# Nanobody design against a 4-fold beta flower protein

The target is a 4-fold beta flower domain-containing protein from Anaerovorax sp. IOR16.

Target sequence: MTKLWTWSGKFFGYRDGDNLWTYTGNHIGKLKGDIVFDKTGMYIGEIKSEKRLIFHMSHINRTLSPFSPHPRRATISRYSDYPGYAMYAGYKDFDYKKYLE

Starting nanobody, numbered sequentially like the target: QVQLVESGGGLVQTGDSLRLSCAASGRSFSTYAMGWFRQAPGKERELVAAINSSGRNTYYADFAKGRFTISRDNAKNMLYLRMSSLKPEDTAVYYCAAIDPSGKGDDGTGFDYWGQGTQVTVSS

In silico complex, binder last:
Amino acid sequence: MTKLWTWSGKFFGYRDGDNLWTYTGNHIGKLKGDIVFDKTGMYIGEIKSEKRLIFHMSHINRTLSPFSPHPRRATISRYSDYPGYAMYAGYKDFDYKKYLE
Amino acid sequence: QVQLVESGGGLVQTGDSLRLSCAASGRSFSTYAMGWFRQAPGKERELVAAINSSGRNTYYADFAKGRFTISRDNAKNMLYLRMSSLKPEDTAVYYCAAIDPSGKGDDGTGFDYWGQGTQVTVSS
């Protein structure tokens, strides 16, 4: 399992194989390489710099086959947030509030 | 190779709603991801919202969440931005923009094609 933070440094959850989980135990994404897709197969972001979730605006058209989420897992401890990284042109932060709130 | 023309801007009061439209001409509108940007005087142009080619996937800037809705009609070659609960801070020129699947995009935004803009002014 690889712990993941957003580009702004919010602890989000973890990668377990090709699956993205929130720290609250929700299966919200599937990965193809470092590219993250939601259950409807729509691009929602990608892993950049090994541990950080980000949104690349020009990739919004990428798709994958839809999937059925796995059952909810137990909540894990919320790890400390990291400092945010400077944003690149053409990118935005991962929309973590959509999945954690 | 697409032309974009915004409309629907104007002077409104705080708390009003307004719908912006963007008419696209040229071929292959249904293949383009689209976005709305805004620029207030003395400020950098900023993303308001983006939408993928099918209209099923969207991204909103934080200030737009809960107040603005991006949508598209591929049969009519139209992009929309419905704005509600408008504030004086929303006063800006609003631009429609598109990503060509084969293009590189503007280095600052990632969008290849831009409209001329439509002015939205929200009075207190």
């Amino acid at each position: 399992m690889t712990k993941l933070w957003t580009w702004s440094g919010k602890f989000f959850g973890y990668r377990d194989g090709d699956n993205l989980w929130t720290y609250t135990g929700n299966h919200i994404g599937k990965l193809k390489g470092d590219i993250v897709f939601d259950k409807t197969g729509m691009y929602i972001g990608e892993i950049k710099s090994e541990k950080r979730l980000i949104f690349h605006m020009s990739h919004i058209n990428r798709t994958l086959s839809p999937f059925s989420p796995h059952p909810r897992r137990a909540t894990i401890s919320r790890y400390s947030d990291y400092p945010g990284y400077a944003m690149y042109a053409g990118y935005k932060d991962f929309d973590y509030k959509k999945y954690l709130e | 190779q697409v032309q974009l023309v915004e409309s629907g801007g104007g002077l409104v009061q705080t708390g009003d709603s307004l719908r912006l439209s963007c008419a696209a001409s040229g071929r292959s509108f249904s293949t383009y991801a689209m976005g709305w940007f805004r620029q207030a005087p003395g400020k950098e142009r900023e993303l308001v919202a983006a939408i993928n080619s099918s209209g099923r996937n969207t991204y909103y800037a934080d200030f737009a969440k809960g107040r603005f809705t991006i949508s598209r009609d591929n049969a009519k070659n139209m992009l929309y931005l419905r704005m509600s609960s408008l504030k004086p801070e929303d006063t800006a020129v609003y631009y429609c923009a598109a990503i060509d699947p084969s293009g590189k995009g503007d280095d600052g935004t990632g969008f290849d094609y831009w409209g001329q803009g439509t002015q939205v002014t929200v009075s207190s």

All structures and effects described here come from computation, not from experiment.

Round 1. S53L replaces a CDR2 serine that hydrogen-bonds to target N61 through both backbone and side chain. The substitution is predicted to be neutral, and the starting design remains the baseline. Leucine keeps the backbone bond and rests against N61, so packing may make up for the missing hydroxyl.

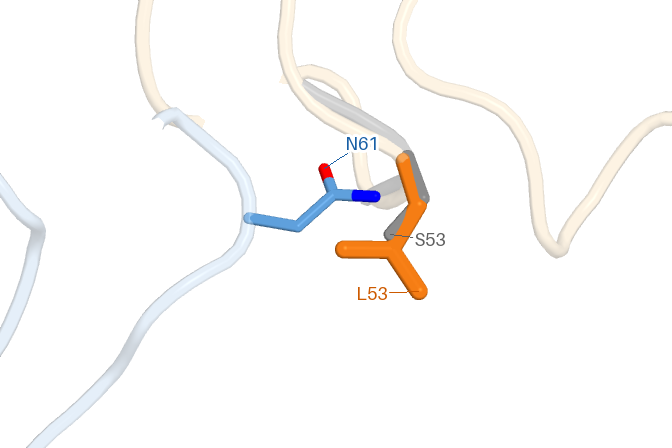
Binder substitution S53L beside target N61, with the old side chain gray, the new one orange and the target blue. Throughout, dashed lines are the polar contacts of just the one model drawn; the description keeps to bonds found in a majority of the models.

Round 2. I51T changes a CDR2 residue that only grazes target I60. The modelled interface is essentially unchanged, and the baseline stands. Threonine grazes I60 too, suggesting that little depends on this marginal contact.

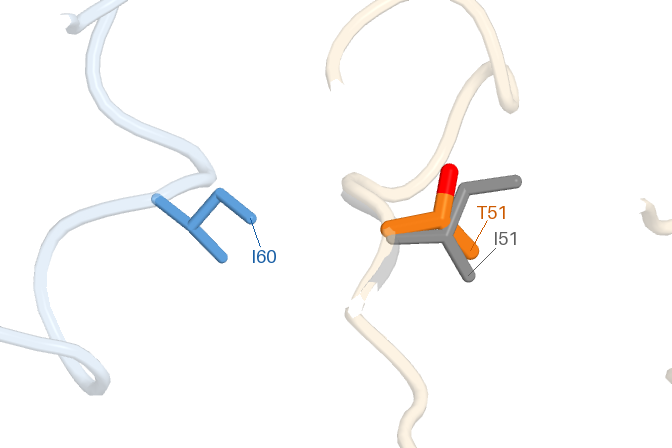
Binder I51T near target I60.

Round 3. N52D, N57Y and F111L come together. In CDR2, N52 lies against target I60 and N61, while N57 contacts target M42 and hydrogen-bonds to the Y43 backbone; F111 in CDR3 brushes target M57. The variant is predicted to bind far worse and is dropped. The nanobody docks differently, with D52 and Y57 just reaching target A89 and L111 making no lasting contact. Placing a carboxylate beside hydrophobic I60 could be costly, but the effects cannot be separated.

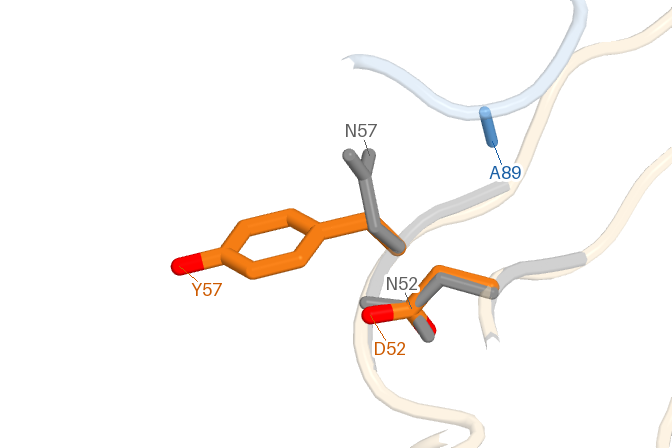
Binder N52D and N57Y with target A89.

Round 4. N57Y returns, now with I99L and G103T in CDR3. N57 again starts on target M42 and the Y43 backbone, I99 sits against target S58, and G103 has no steady partner. The modelled interface improves, making this the new baseline. Y57 gives up the hydrogen bond but spreads over target M42, I44, F55 and I60, a hydrophobic patch well suited to an aromatic ring. L99 still meets S58, and T103 stays clear of the target. Binder T58 also gains a backbone hydrogen bond to target K98, and binder Y59 now touches target D95. The tyrosine is the most plausible contributor, though it is not tested alone.

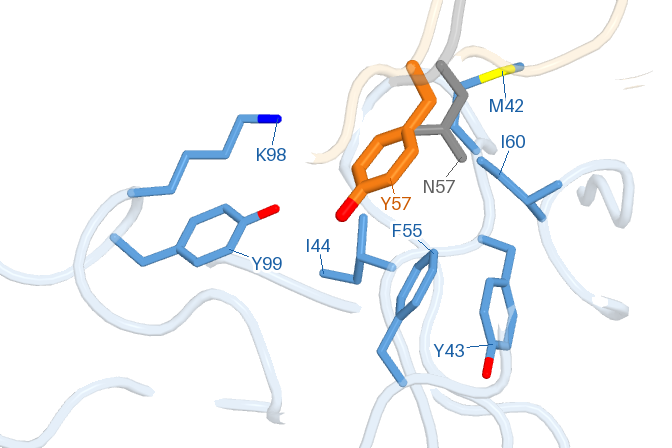
Binder N57Y among target M42, Y43, I44, F55 and I60.

Round 5. T31D, S53A and L99A alter all three CDRs. T31 and S53 hydrogen-bond to target N61, and L99 leans on target S58. Together they are predicted to diminish binding sharply and are not kept. No reliable docking emerges. Since leucine is tolerated at 53, losing that hydroxyl seems an insufficient explanation; the new charge or the lost bulk at 99 may matter.

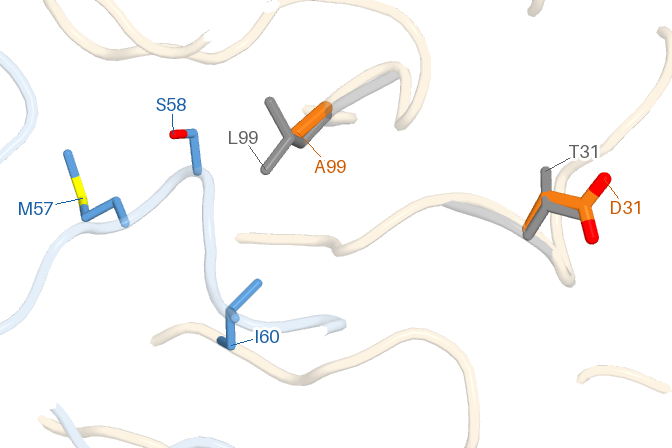
Binder L99A and T31D with target M57, S58 and I60.

Round 6. Next come T31L, S54Y and G108F. T31 makes its backbone bond to target N61, S54 skims target M42, and G108 skims target A89 and G90. The modelled interface deteriorates badly, so the baseline holds. Y54 now meets target T63, and F108 lies across target H56, M57, S58 and G90. However, L31 loses the N61 bond, and binder Y59 leaves target D95. The bulky rings may gain their contacts by nudging the nanobody out of position.

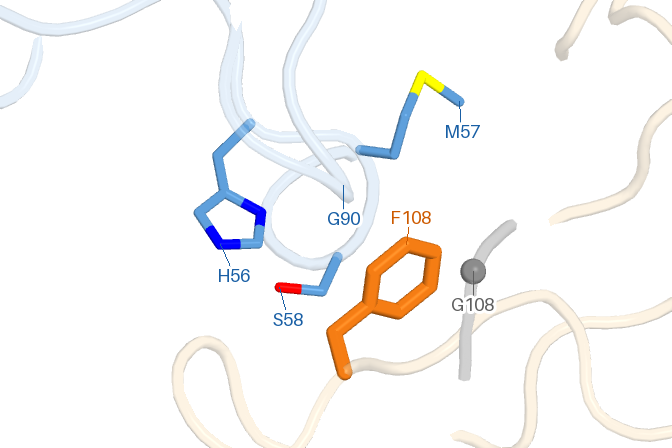
Binder G108F with target H56, M57, S58 and G90.

Round 7. S28T in CDR1 accompanies T109S and D112T in CDR3. Only T109 reaches the target, lightly touching M57 and G90. This combination is predicted to boost binding and becomes the baseline. S109 adds a faint contact with target S58, while T28 and T112 remain off the interface. The contacts do not explain the gain; an indirect effect on loop shape or charge is possible.

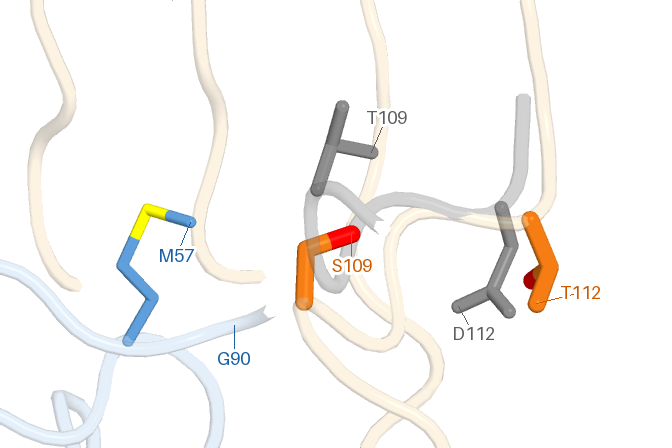
Binder T109S and D112T with target M57 and G90.

Round 8. T58M alone replaces the CDR2 threonine that has a backbone hydrogen bond to target K98. The substitution is predicted to be beneficial and is carried forward. Yet the bond disappears, and M58 hardly reaches K98. The gain belongs to this substitution, but its contacts do not account for it. Methionine might help settle the segment between binder Y57 and Y59.

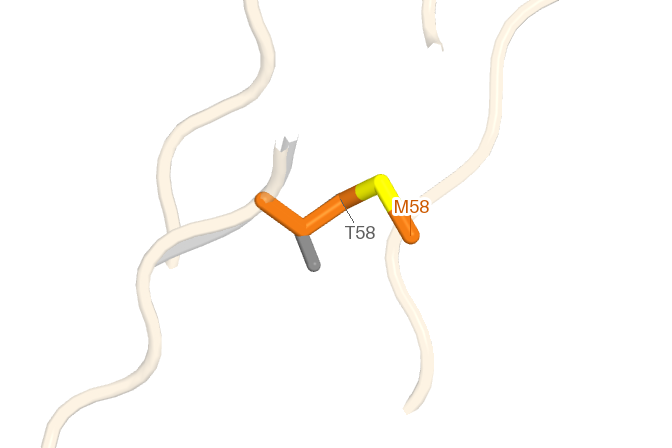
Close-up of binder T58M.

Round 9. A50F enlarges a CDR2 alanine at the edge of contact with target I60. It is predicted to be severely harmful and is discarded. The complex no longer settles into a credible arrangement. Although the nearby target surface is hydrophobic, there is probably no room here for a phenyl ring.

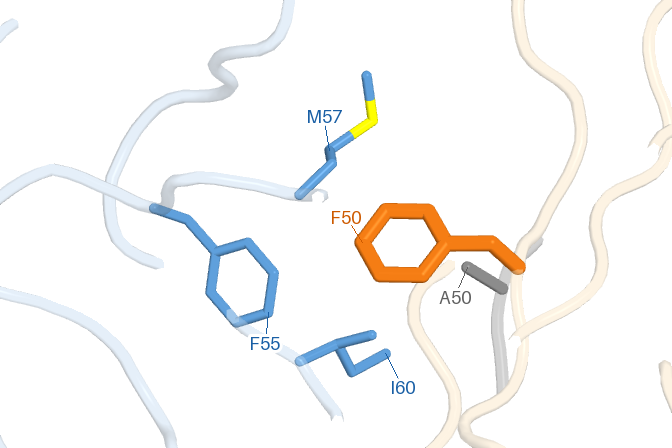
Binder A50F near target F55, M57 and I60.

Round 10. F111K swaps the CDR3 phenylalanine that brushes target M57 for lysine. The modelled interface deteriorates drastically, and F111 stays. The variant cannot be placed on the target with confidence. So slight a contact hardly explains this; the ring may instead support the CDR3 fold, which a flexible, charged side chain would do poorly.

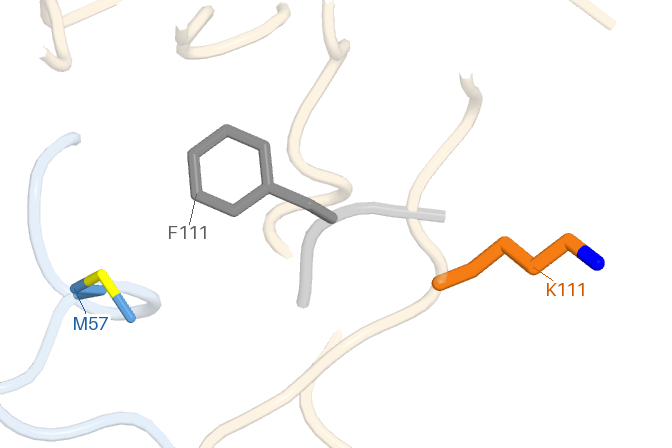
Binder F111K near target M57.

Round 11. A33L, N52F and Y59W each add bulk. A33 in CDR1 grazes target I60 and N61, and N52 rests on I60. Y59 lies against target F55, K92 and D95 and hydrogen-bonds to the D93 backbone. The design is predicted to bind much worse and is set aside. Its docking is uncertain, but crowding around I60 and loss of the tyrosine hydroxyl are both plausible causes.

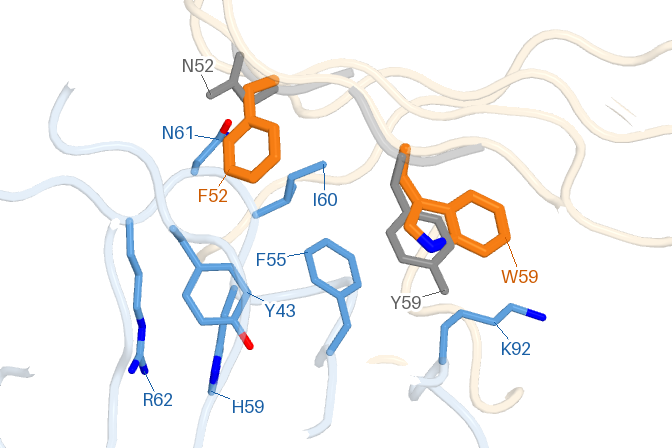
Binder Y59W and N52F with target F55, I60, N61 and K92.

Round 12. A33H, Y59L and F111Y revisit the alanine near target I60 and N61, the tyrosine between target F55 and D95, and the ring near target M57. The set is predicted to be strongly deleterious, leaving the baseline in place. No dependable complex forms in the model. Leucine could not bond to the target D93 backbone as tyrosine does, though the other substitutions may share the blame.

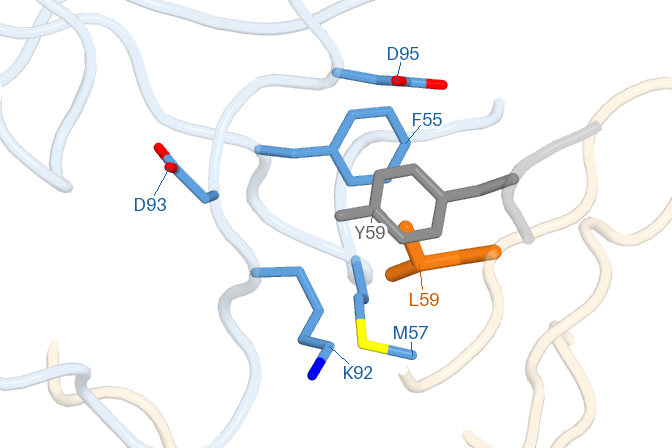
Binder Y59L with target F55, K92, D93 and D95.

Round 13. L99P puts proline in place of the leucine contacting target S58. Predicted binding diminishes greatly, so leucine is retained. There is no trustworthy docking to inspect. Proline shortens the side chain, removes a backbone NH and restricts the start of CDR3, any of which could unsettle the loop.

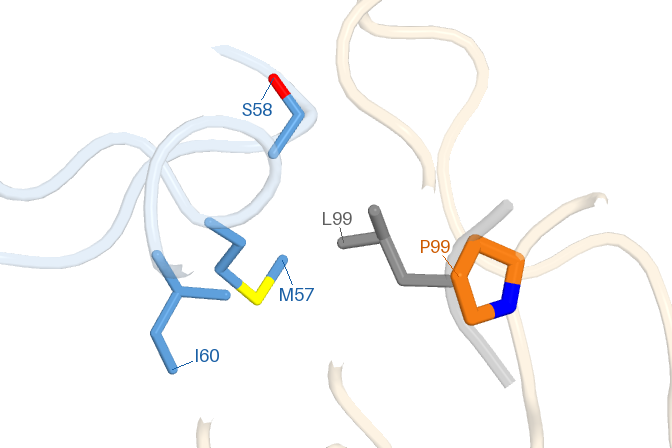
Binder L99P with target M57, S58 and I60.

Round 14. N52I, Y57W and Y59T all fall in CDR2. N52 contacts target I60, Y57 covers the hydrophobic patch, and Y59 spans target F55, K92, D93 and D95. The modelled interface deteriorates steeply, and none is adopted. The binding orientation becomes unclear. Threonine is probably too short to stand in for Y59, so this round says little about tryptophan at 57 by itself.

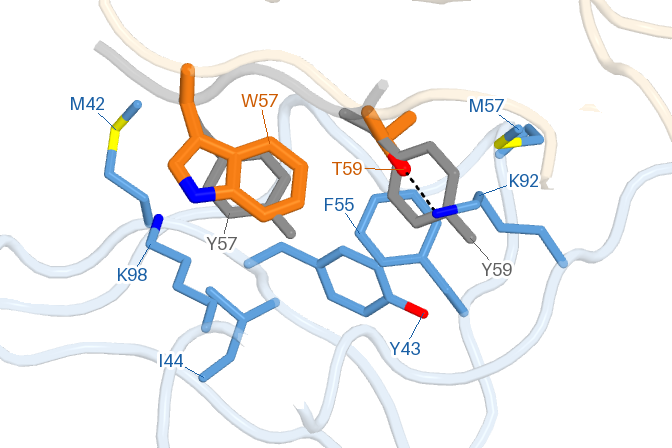
Binder Y57W and Y59T with target M42, I44, F55 and K92.

Round 15. G108D, S109K and F111L change CDR3 residues that lightly touch the target: G108 at G90, S109 at M57, S58 and G90, and F111 at M57. They are predicted to be very harmful and go no further. The model finds no convincing fit. Charged side chains may be hard to accommodate here, and the ring at 111 is lost again.

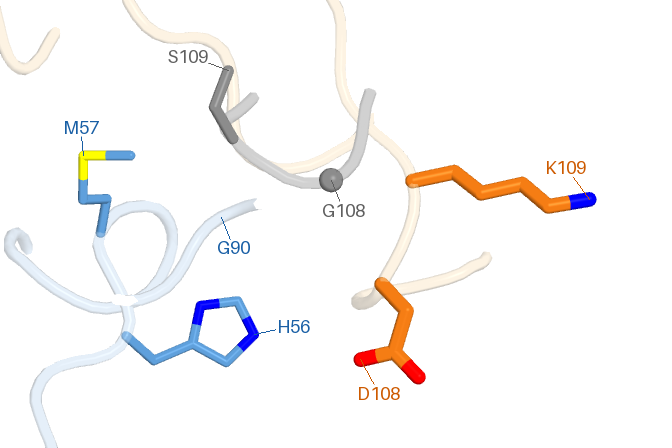
Binder G108D and S109K with target H56, M57 and G90.

Round 16. R56M and Y57I are combined with G108S. R56 lies on target M42, Y57 on the hydrophobic patch, and G108 near target G90. Binding is predicted to be far worse, and the baseline is kept. M56 still meets M42 and S108 skims target H56, A89 and G90, but I57 has no stable contact. Binder A33 and M58 move onto target I60, with M58 also reaching Y43. Meanwhile binder N52 leaves I60, and Y59 loses target D93 and D95. The shift suggests that hydrophobicity cannot replace the ring's reach.

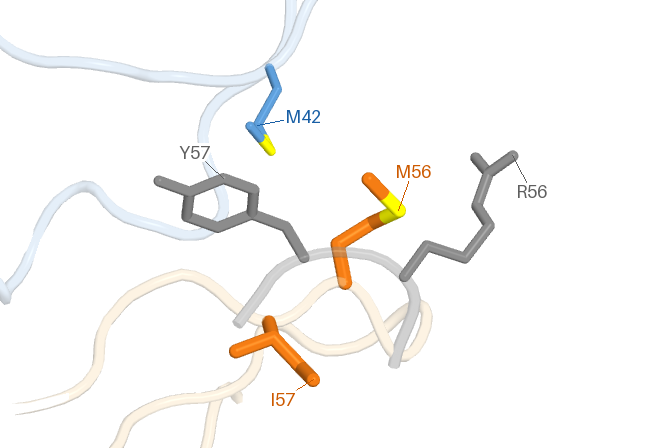
Binder Y57I and R56M with target M42.

Round 17. T31K, Y57R and S109G replace the threonine bonded to target N61, the tyrosine on the patch and the serine near target M57, S58 and G90. The modelled interface deteriorates substantially, and the variant is rejected. R57 contacts target M42 and I44 and bonds to the Y43 backbone, but misses F55 and I60 and sits near the positive K98. K31 loses the N61 bond, G109 makes only glancing contacts, and binder Y59 slips off target D95. Poorer packing and charge repulsion probably contribute.

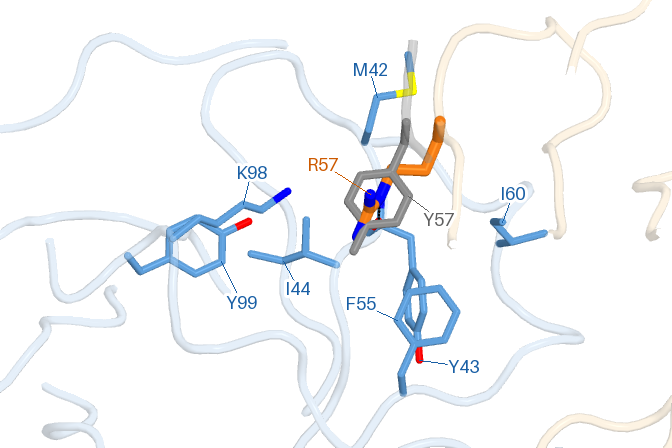
Binder Y57R among target M42, I44, F55, I60 and K98.

The best design is the round 8 baseline, carrying S28T, N57Y, T58M, I99L, G103T, T109S and D112T. It is predicted to bind far better than the start, with a confidently modelled interface.

Final sequence: QVQLVESGGGLVQTGDSLRLSCAASGRTFSTYAMGWFRQAPGKERELVAAINSSGRYMYYADFAKGRFTISRDNAKNMLYLRMSSLKPEDTAVYYCAALDPSTKGDDGSGFTYWGQGTQVTVSS

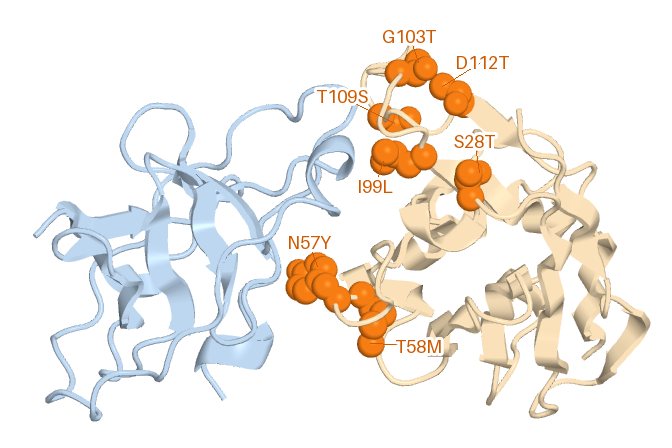
The final complex, with the target pale blue, the binder pale orange and substituted side chains as orange spheres.

For this target, the predictions favor an interface centred on CDR2. Binder Y57 covers target M42, I44, F55 and I60, flanked by R56 on M42 and N52 on I60. Binder Y59 supplies a ring for target F55 and K92 and a hydrogen bond to the D93 backbone. Binder T31 and S53 hold target N61, though leucine also serves at 53. From the framework, L47 contacts target K92 and K65 forms a salt bridge with target D95.

Elsewhere in the binder, the predictions favor methionine at 58, a branched aliphatic residue at 99 against target S58, and phenylalanine at 111. They argue against a ring at 50, proline at 99 and lysine at 111. Bulk at 33 or 108, charge at 31, 108 or 109, and replacement of N52 or either tyrosine also look unfavorable, although that evidence comes only from combined substitutions.